An exposed β-sheet poses a mixed chemical problem: a binder must cover its hydrophobic side chains while providing for neighboring polar groups that lose their contact with water. The target here, a ChsH2 C-terminal OB-fold domain-containing protein from Alphaproteobacteria, presents such a surface, with isoleucines set among asparagine, serine and threonine.

Target sequence: MKRPVQENLFEEGPPPRLLGSRCRETGELFYPVQAMNPVTHREGTMEQVALPSTGVLLNFSRIARAAPGLPSPFAIGIIALDGGPTLTAQLTDWQDVDLRTGMPVEMTLGCVRTEPDGTSLIGPQYRPAGGSRT

The starting design is a 92-residue minibinder: GSYFLFLFRNDGVGNVVVIDGVSFVQQVLADVLEYRRDGDRITLLVRDARGREARLVIQRDDDGDYSITRVESASPRLRSIFERVDFVSVDQ

The predicted pose of the binder on its target:
Amino acid sequence: MKRPVQENLFEEGPPPRLLGSRCRETGELFYPVQAMNPVTHREGTMEQVALPSTGVLLNFSRIARAAPGLPSPFAIGIIALDGGPTLTAQLTDWQDVDLRTGMPVEMTLGCVRTEPDGTSLIGPQYRPAGGSRT
Amino acid sequence: GSYFLFLFRNDGVGNVVVIDGVSFVQQVLADVLEYRRDGDRITLLVRDARGREARLVIQRDDDGDYSITRVESASPRLRSIFERVDFVSVDQ
Repeated sequence: MKRPVQENLFEEGPPPRLLGSRCRETGELFYPVQAMNPVTHREGTMEQVALPSTGVLLNFSRIARAAPGLPSPFAIGIIALDGGPTLTAQLTDWQDVDLRTGMPVEMTLGCVRTEPDGTSLIGPQYRPAGGSRT
Repeated sequence: GSYFLFLFRNDGVGNVVVIDGVSFVQQVLADVLEYRRDGDRITLLVRDARGREARLVIQRDDDGDYSITRVESASPRLRSIFERVDFVSVDQ
């Protein structure tokens, strides 16, 4: 059985994209969707938008001892989406790649965790992108 | 708690990230401004993009597991989030 890890985090595509908010007063982008601008604290200024599917890997960590139910091995990254915002997400397709800060990444959907009953929770992941080795 | 903390340090760049351990939605993204390690104890000063700061003490136990043992912050939001962390990963 598969289900989204949380409602209203992403759309499936192609290409898949995160769902976020843009403040129509400031132009600032946020993830996930926000009912109120968390910077200005004003209500009624946020519109839901699909965020860019590509970005840059600002930093990352490869984890030997992941929490139960997580992929093993596990990696997580800080991603600056092209045009914003900056966010944190699980990495995929990274094990055969020499990860480095500044490299391009692209969003994909995959199993971000498995529940004890075997249910796959689907969520956003990022992988090395654009000019990947072939 | 249900939050996971990750300490990243690559190429002189240090970050602390806290995510929801269920949804992986980011709760904190902060720069590491000060780092000190004394054996099993790591002491940090971190600052997020809004300028909110926290001082953290992270301790490694006899099993090699890390946990936050002290949080000091003028930000109620950062204190609340860091106090809910129940999994800590320190990148080498």

All structures and outcomes are computed rather than measured, reflecting how a structure prediction model judges each variant's interface. Each design is made from and compared with the reference, the best design so far, initially the starting one. Changes always refer to the binder.

## Design 1

Together, F8Y, N10P and D91P are predicted to bind far worse. In the binder's first strand, N10 hydrogen-bonds to target N59 and the backbone of target F60, bonds that proline cannot supply. Binder position 8 also loses target I78, and loop position 91 loses target S61, so the blame may be shared.

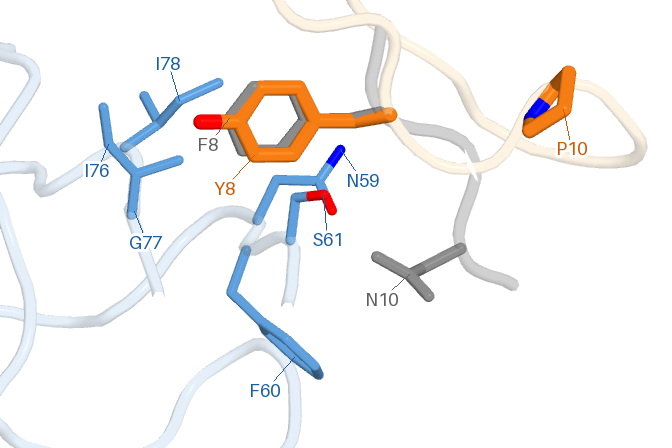
F8Y and N10P near target N59–S61 and I76–I78, with old side chains gray, new ones orange and target residues blue. The close-ups each come from a single predicted structure, whose polar contacts are dashed; the text counts only contacts that most of the models share.

## Design 2

With N10D, I19L and V25T, predicted binding is reduced. Aspartate lacks asparagine's donor amide, and both hydrogen bonds at binder position 10 disappear. The other changes, in strands 2 and 3, give up hydrophobic contact with target I76 and P32, respectively.

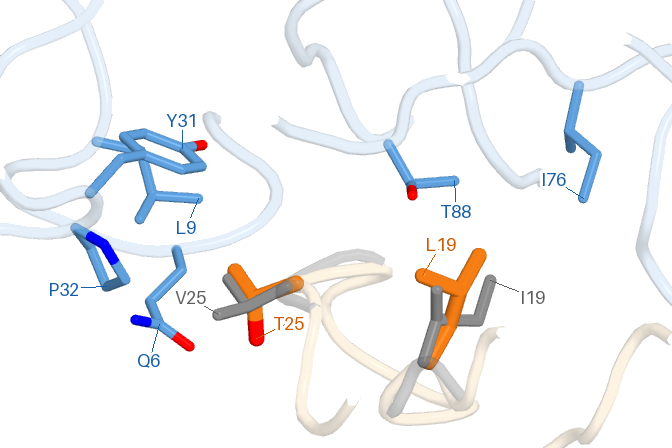
V25T and I19L near target L9, P32, I76 and T88.

## Design 3

The combination F4V, V13Q and Q26W is computed to be unfavorable. Binder Q26, in strand 3, hydrogen-bonds to the side chain and backbone of target T88. Tryptophan covers this area without either bond, and new hydrogen bonds to target N59 and T101 apparently do not compensate.

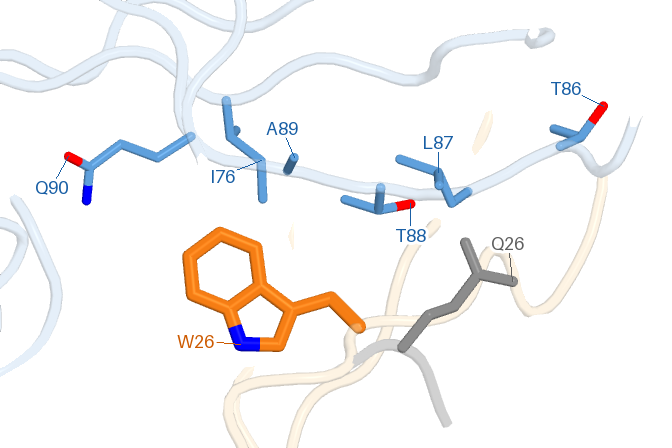
Q26W near target I76, T88 and A89.

## Design 4

F4I, F8Y and D65I are jointly predicted to be harmful. Binder positions 4 and 8 keep their partners, but isoleucine in strand 6 removes the salt bridge to target R65. Either that loss or the added tyrosine hydroxyl could be responsible.

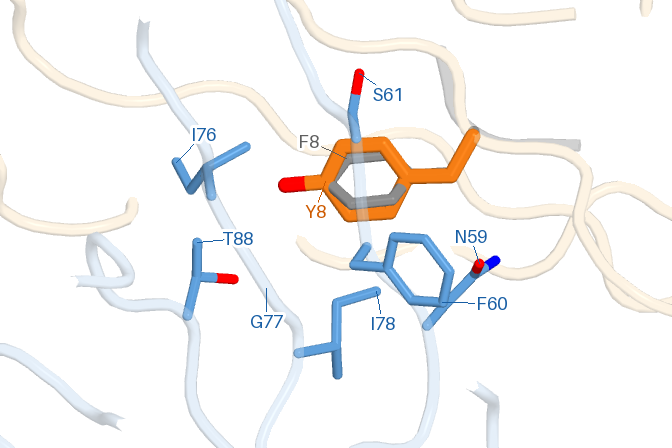
F8Y near target N59–S61 and I76–I78.

## Design 5

A design carrying F8N, L29E and F87M is predicted to bind far worse. Binder N8 hydrogen-bonds to target S61 but abandons target I76 and I78, while binder E29 only grazes the isoleucine that leucine covered. Uncovering this hydrophobic patch probably costs more than the new bond returns.

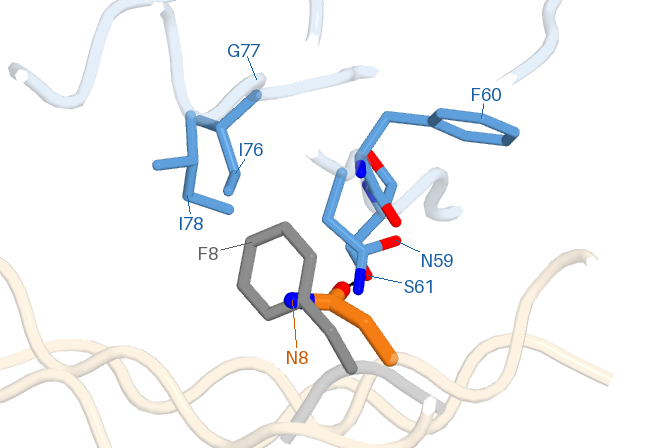
F8N near target S61, I76 and I78.

## Design 6

F8R, L29Y and F87L greatly reduce predicted binding. The charged arginine makes only glancing contact where phenylalanine lay across two target strands, and nearby binder N10 loses its hydrogen bonds. Binder positions 29 and 87 still touch the target, making position 8 the likeliest cause.

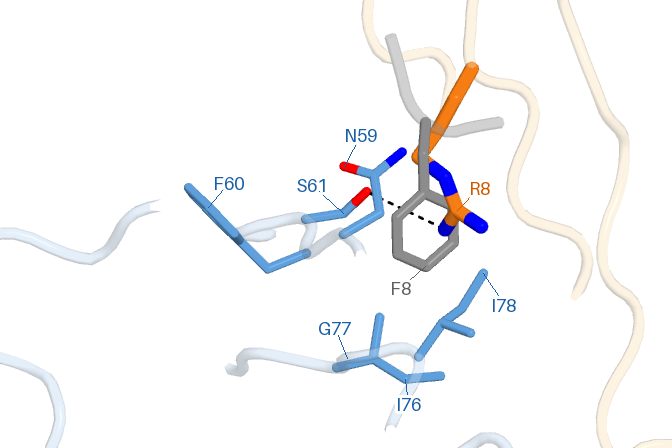
F8R near target N59–S61 and I76–I78.

## Design 7

V17Q, V22H and D65I are computed to be strongly unfavorable. In strand 2, binder Q17 keeps valine's partners and adds a hydrogen bond to target T88, but the salt bridge to target R65 is again lost. Crowding by the longer glutamine may contribute, although the contacts do not establish it.

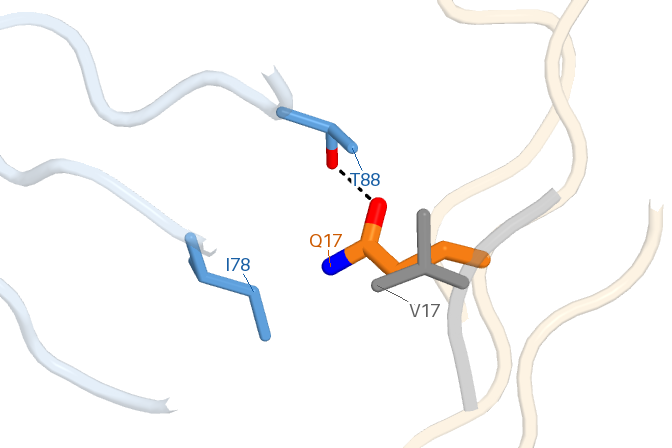
V17Q near target I78 and T88.

## Design 8

V13A leaves predicted binding essentially unchanged. Valine and alanine both merely brush target N59, suggesting that this strand 2 side chain contributes little. The change is not kept.

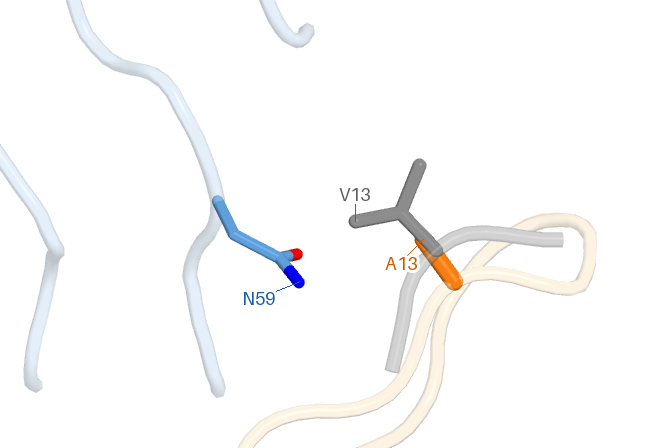
V13A near target N59.

## Design 9

With V17S, V22E and D91N, predicted binding is improved. Binder S17 trades valine's contact with target I78 for a hydrogen bond to target T88. In the binder's loops, E22 gains a backbone hydrogen bond to target R113, while N91 loosens contact with target S61. The new bonds plausibly help, though no change is isolated. All three pass into the new reference.

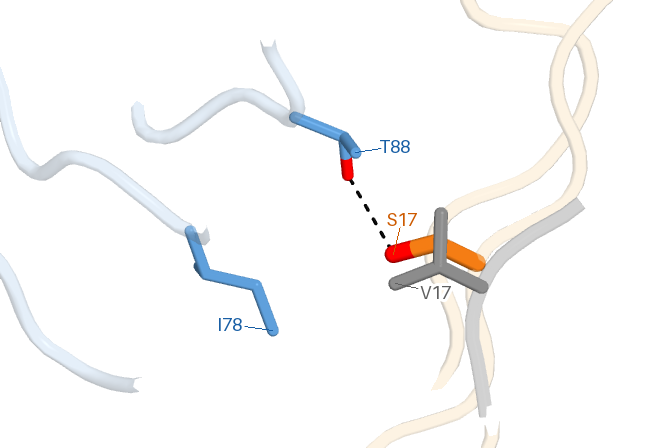
V17S near target I78 and T88.

## Design 10

S17F alone is predicted to bind far worse. The ring reaches target I76 and I78 but forfeits the hydrogen bond to target T88. Extra hydrophobic contact is no guarantee of benefit: this position seems to need a small side chain.

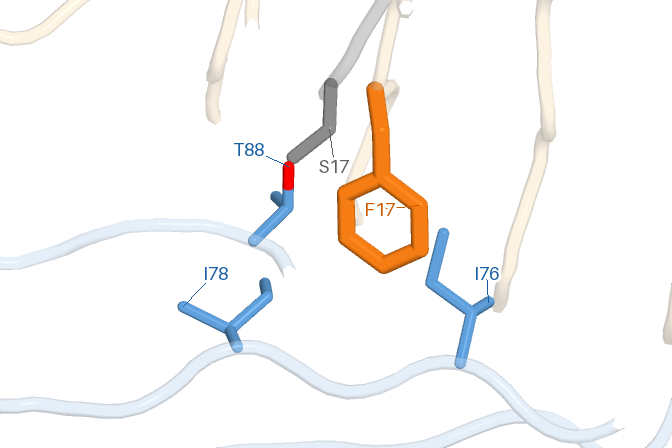
S17F near target I76, I78 and T88.

## Design 11

E22P, V28A and L29Q are predicted to be harmless. Binder P22 retains the backbone bond to target R113, so that bond does not require glutamate. Binder Q29 exchanges leucine's contact with target I78 and T86 for a hydrogen bond to target T88, perhaps an even trade. The reference stays.

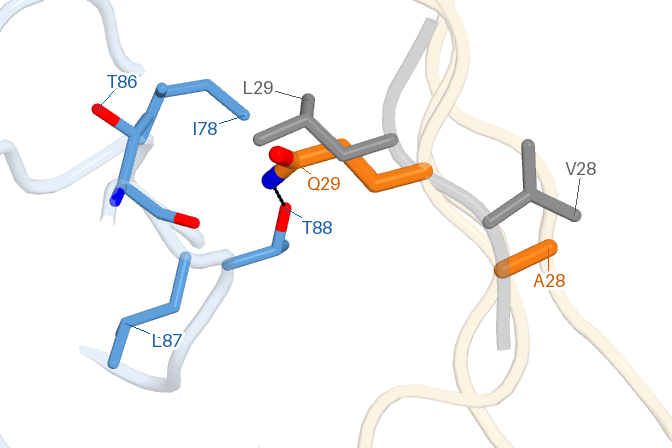
L29Q and V28A near target I78 and T86–T88.

## Design 12

Predicted binding is sharply reduced by I19S, L29P and R50S. Binder position 19 largely withdraws from target I76 and T88, position 29 from target I78 and T86, and position 50 from target P38. Proline, lacking a backbone NH, may also disturb strand 3.

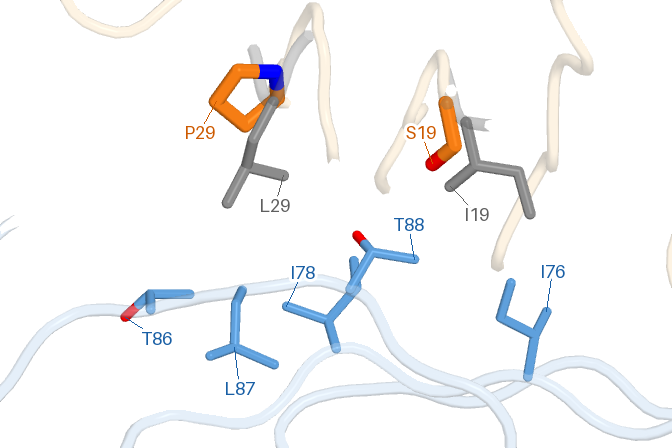
L29P and I19S near target I76, I78, T86 and T88.

## Design 13

F87R is computed to be favorable and joins the reference. Both side chains, on binder strand 7, rest against target A67, so the contacts offer little explanation. A charged residue may suit this edge of the interface better than an aromatic ring.

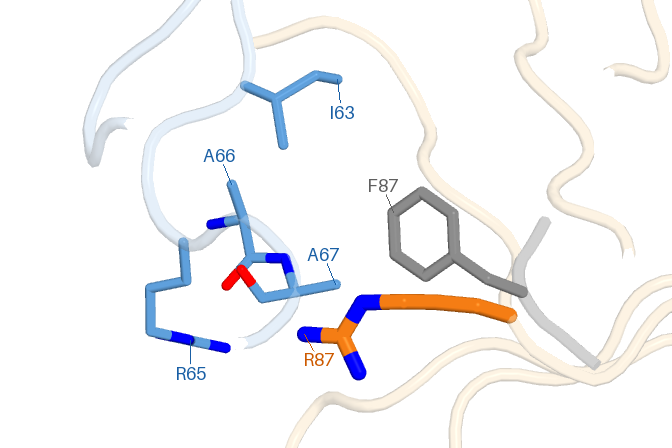
F87R near target I63 and R65–A67.

## Design 14

After F8L, E22F and S89N, predicted binding is about the same. Binder L8 loses target I76 and G77 but holds target I78 and adds a backbone hydrogen bond to target N59. Binder position 22 loses its bond to target R113, while binder N91 gains one to target S61. These shifts may balance, and none of the changes is kept.

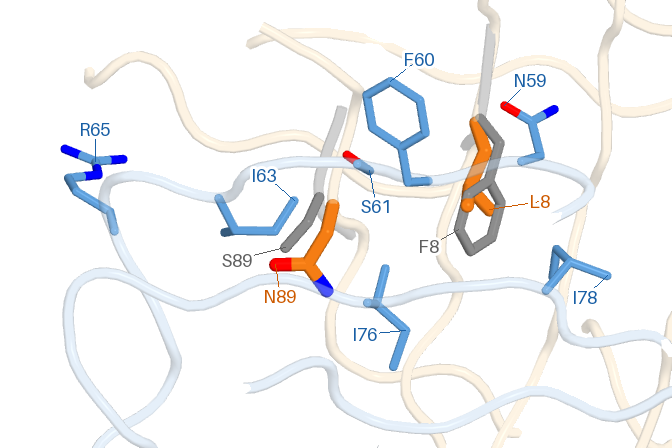
F8L and S89N near target N59–S61, I63, I76 and I78.

## Design 15

F4W, S17R and E22P are predicted to be very harmful. Binder W4 shifts from target A67 to L70 and F74, and hydrogen bonds vanish at binder positions 10, 17 and 22. Since E22P is tolerated in design 11, the two bulky replacements are the likelier causes.

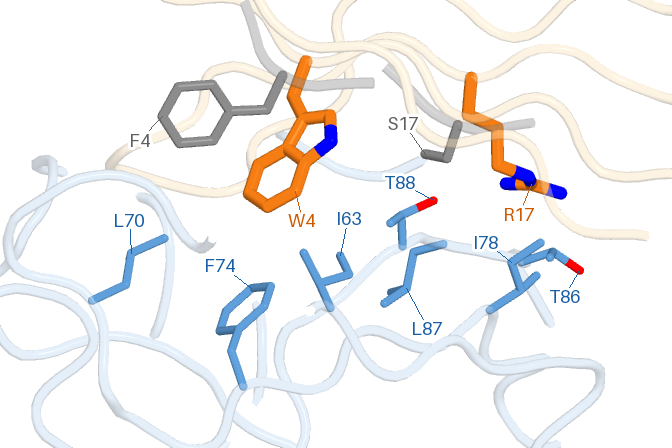
F4W and S17R near target L70, F74, I78 and T88.

## Design 16

R87E is computed to be neutral. Glutamate touches target A67 just as arginine does, suggesting that the predicted gain in design 13 does not depend on positive charge. The reference keeps arginine.

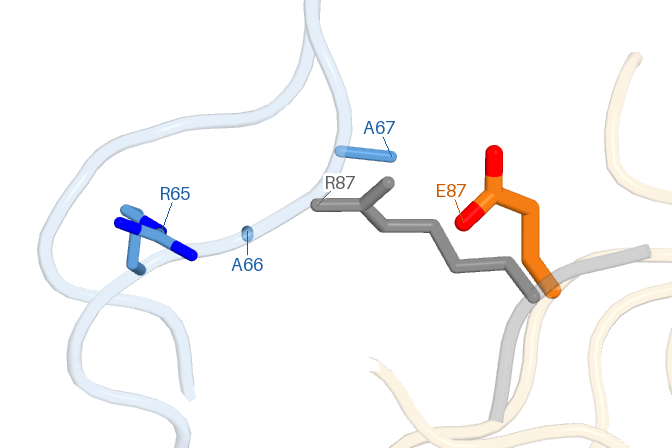
R87E near target R65–A67.

## Design 17

F8L by itself is predicted to be harmless. Leucine again gives up target I76 and G77, stays against target N59–S61 and I78, and gains the backbone bond to target N59. Hydrophobic character thus appears to matter more here than an aromatic ring. The reference retains phenylalanine.

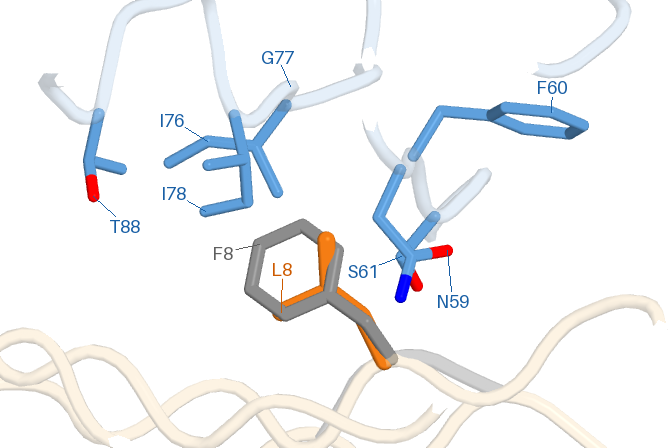
F8L near target N59–S61 and I76–I78.

## Design 18

Combining F6S, F8H and S17M is computed to be highly unfavorable. Binder S6 and H8 both hydrogen-bond to target S61, but lose the phenylalanines' hold on target I63, F74, I76 and I78. Binder M17 also drops the bond to target T88. The added polar contacts seem a poor substitute for what is lost.

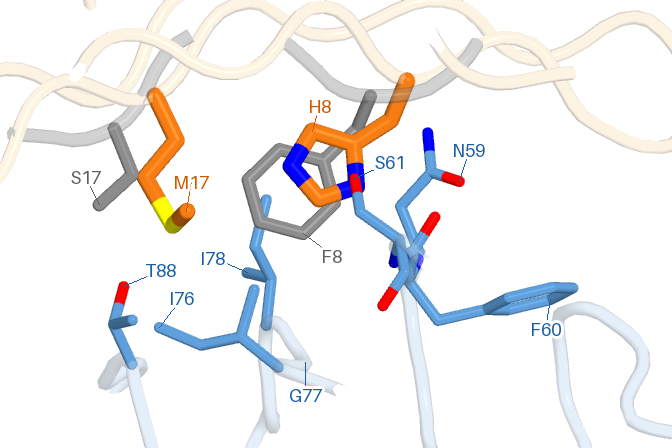
F8H and S17M near target N59–S61, I76, I78 and T88.

## The resulting binder

The best overall is design 13, which carries V17S, V22E, F87R and D91N and is predicted to bind far better than the starting design.

Its sequence: GSYFLFLFRNDGVGNVSVIDGESFVQQVLADVLEYRRDGDRITLLVRDARGREARLVIQRDDDGDYSITRVESASPRLRSIFERVDRVSVNQ

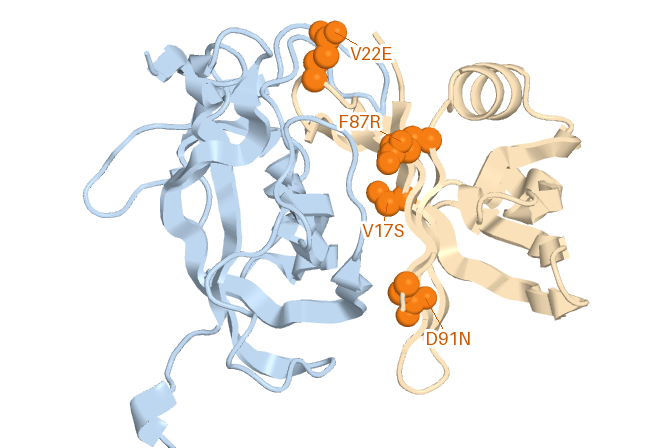
The final complex, with the target pale blue, the binder pale orange and side chains that differ from the start as orange spheres.

The predictions favor a hydrophobic center, with binder F6, F8 and F24 covering target I63, L70, F74, I76 and I78. Binder position 8 accepts leucine, whereas every design with a more polar residue there fares worse, always alongside other changes. Binder I19, V25 and L29 extend the nonpolar contact, although glutamine appears tolerable at 29.

Around this center, the models favor well-placed polar groups: binder N10 for target N59 and F60, binder Q26 and a small residue such as S17 for target T88, and probably binder D65 for target R65. Binder position 22 tolerates varied side chains, and at 87 either arginine or glutamate is preferred to phenylalanine. The predictions argue most directly against bulk at position 17 and, more tentatively, against proline in the contacting strands or surrendering the hydrophobic center for extra hydrogen bonds.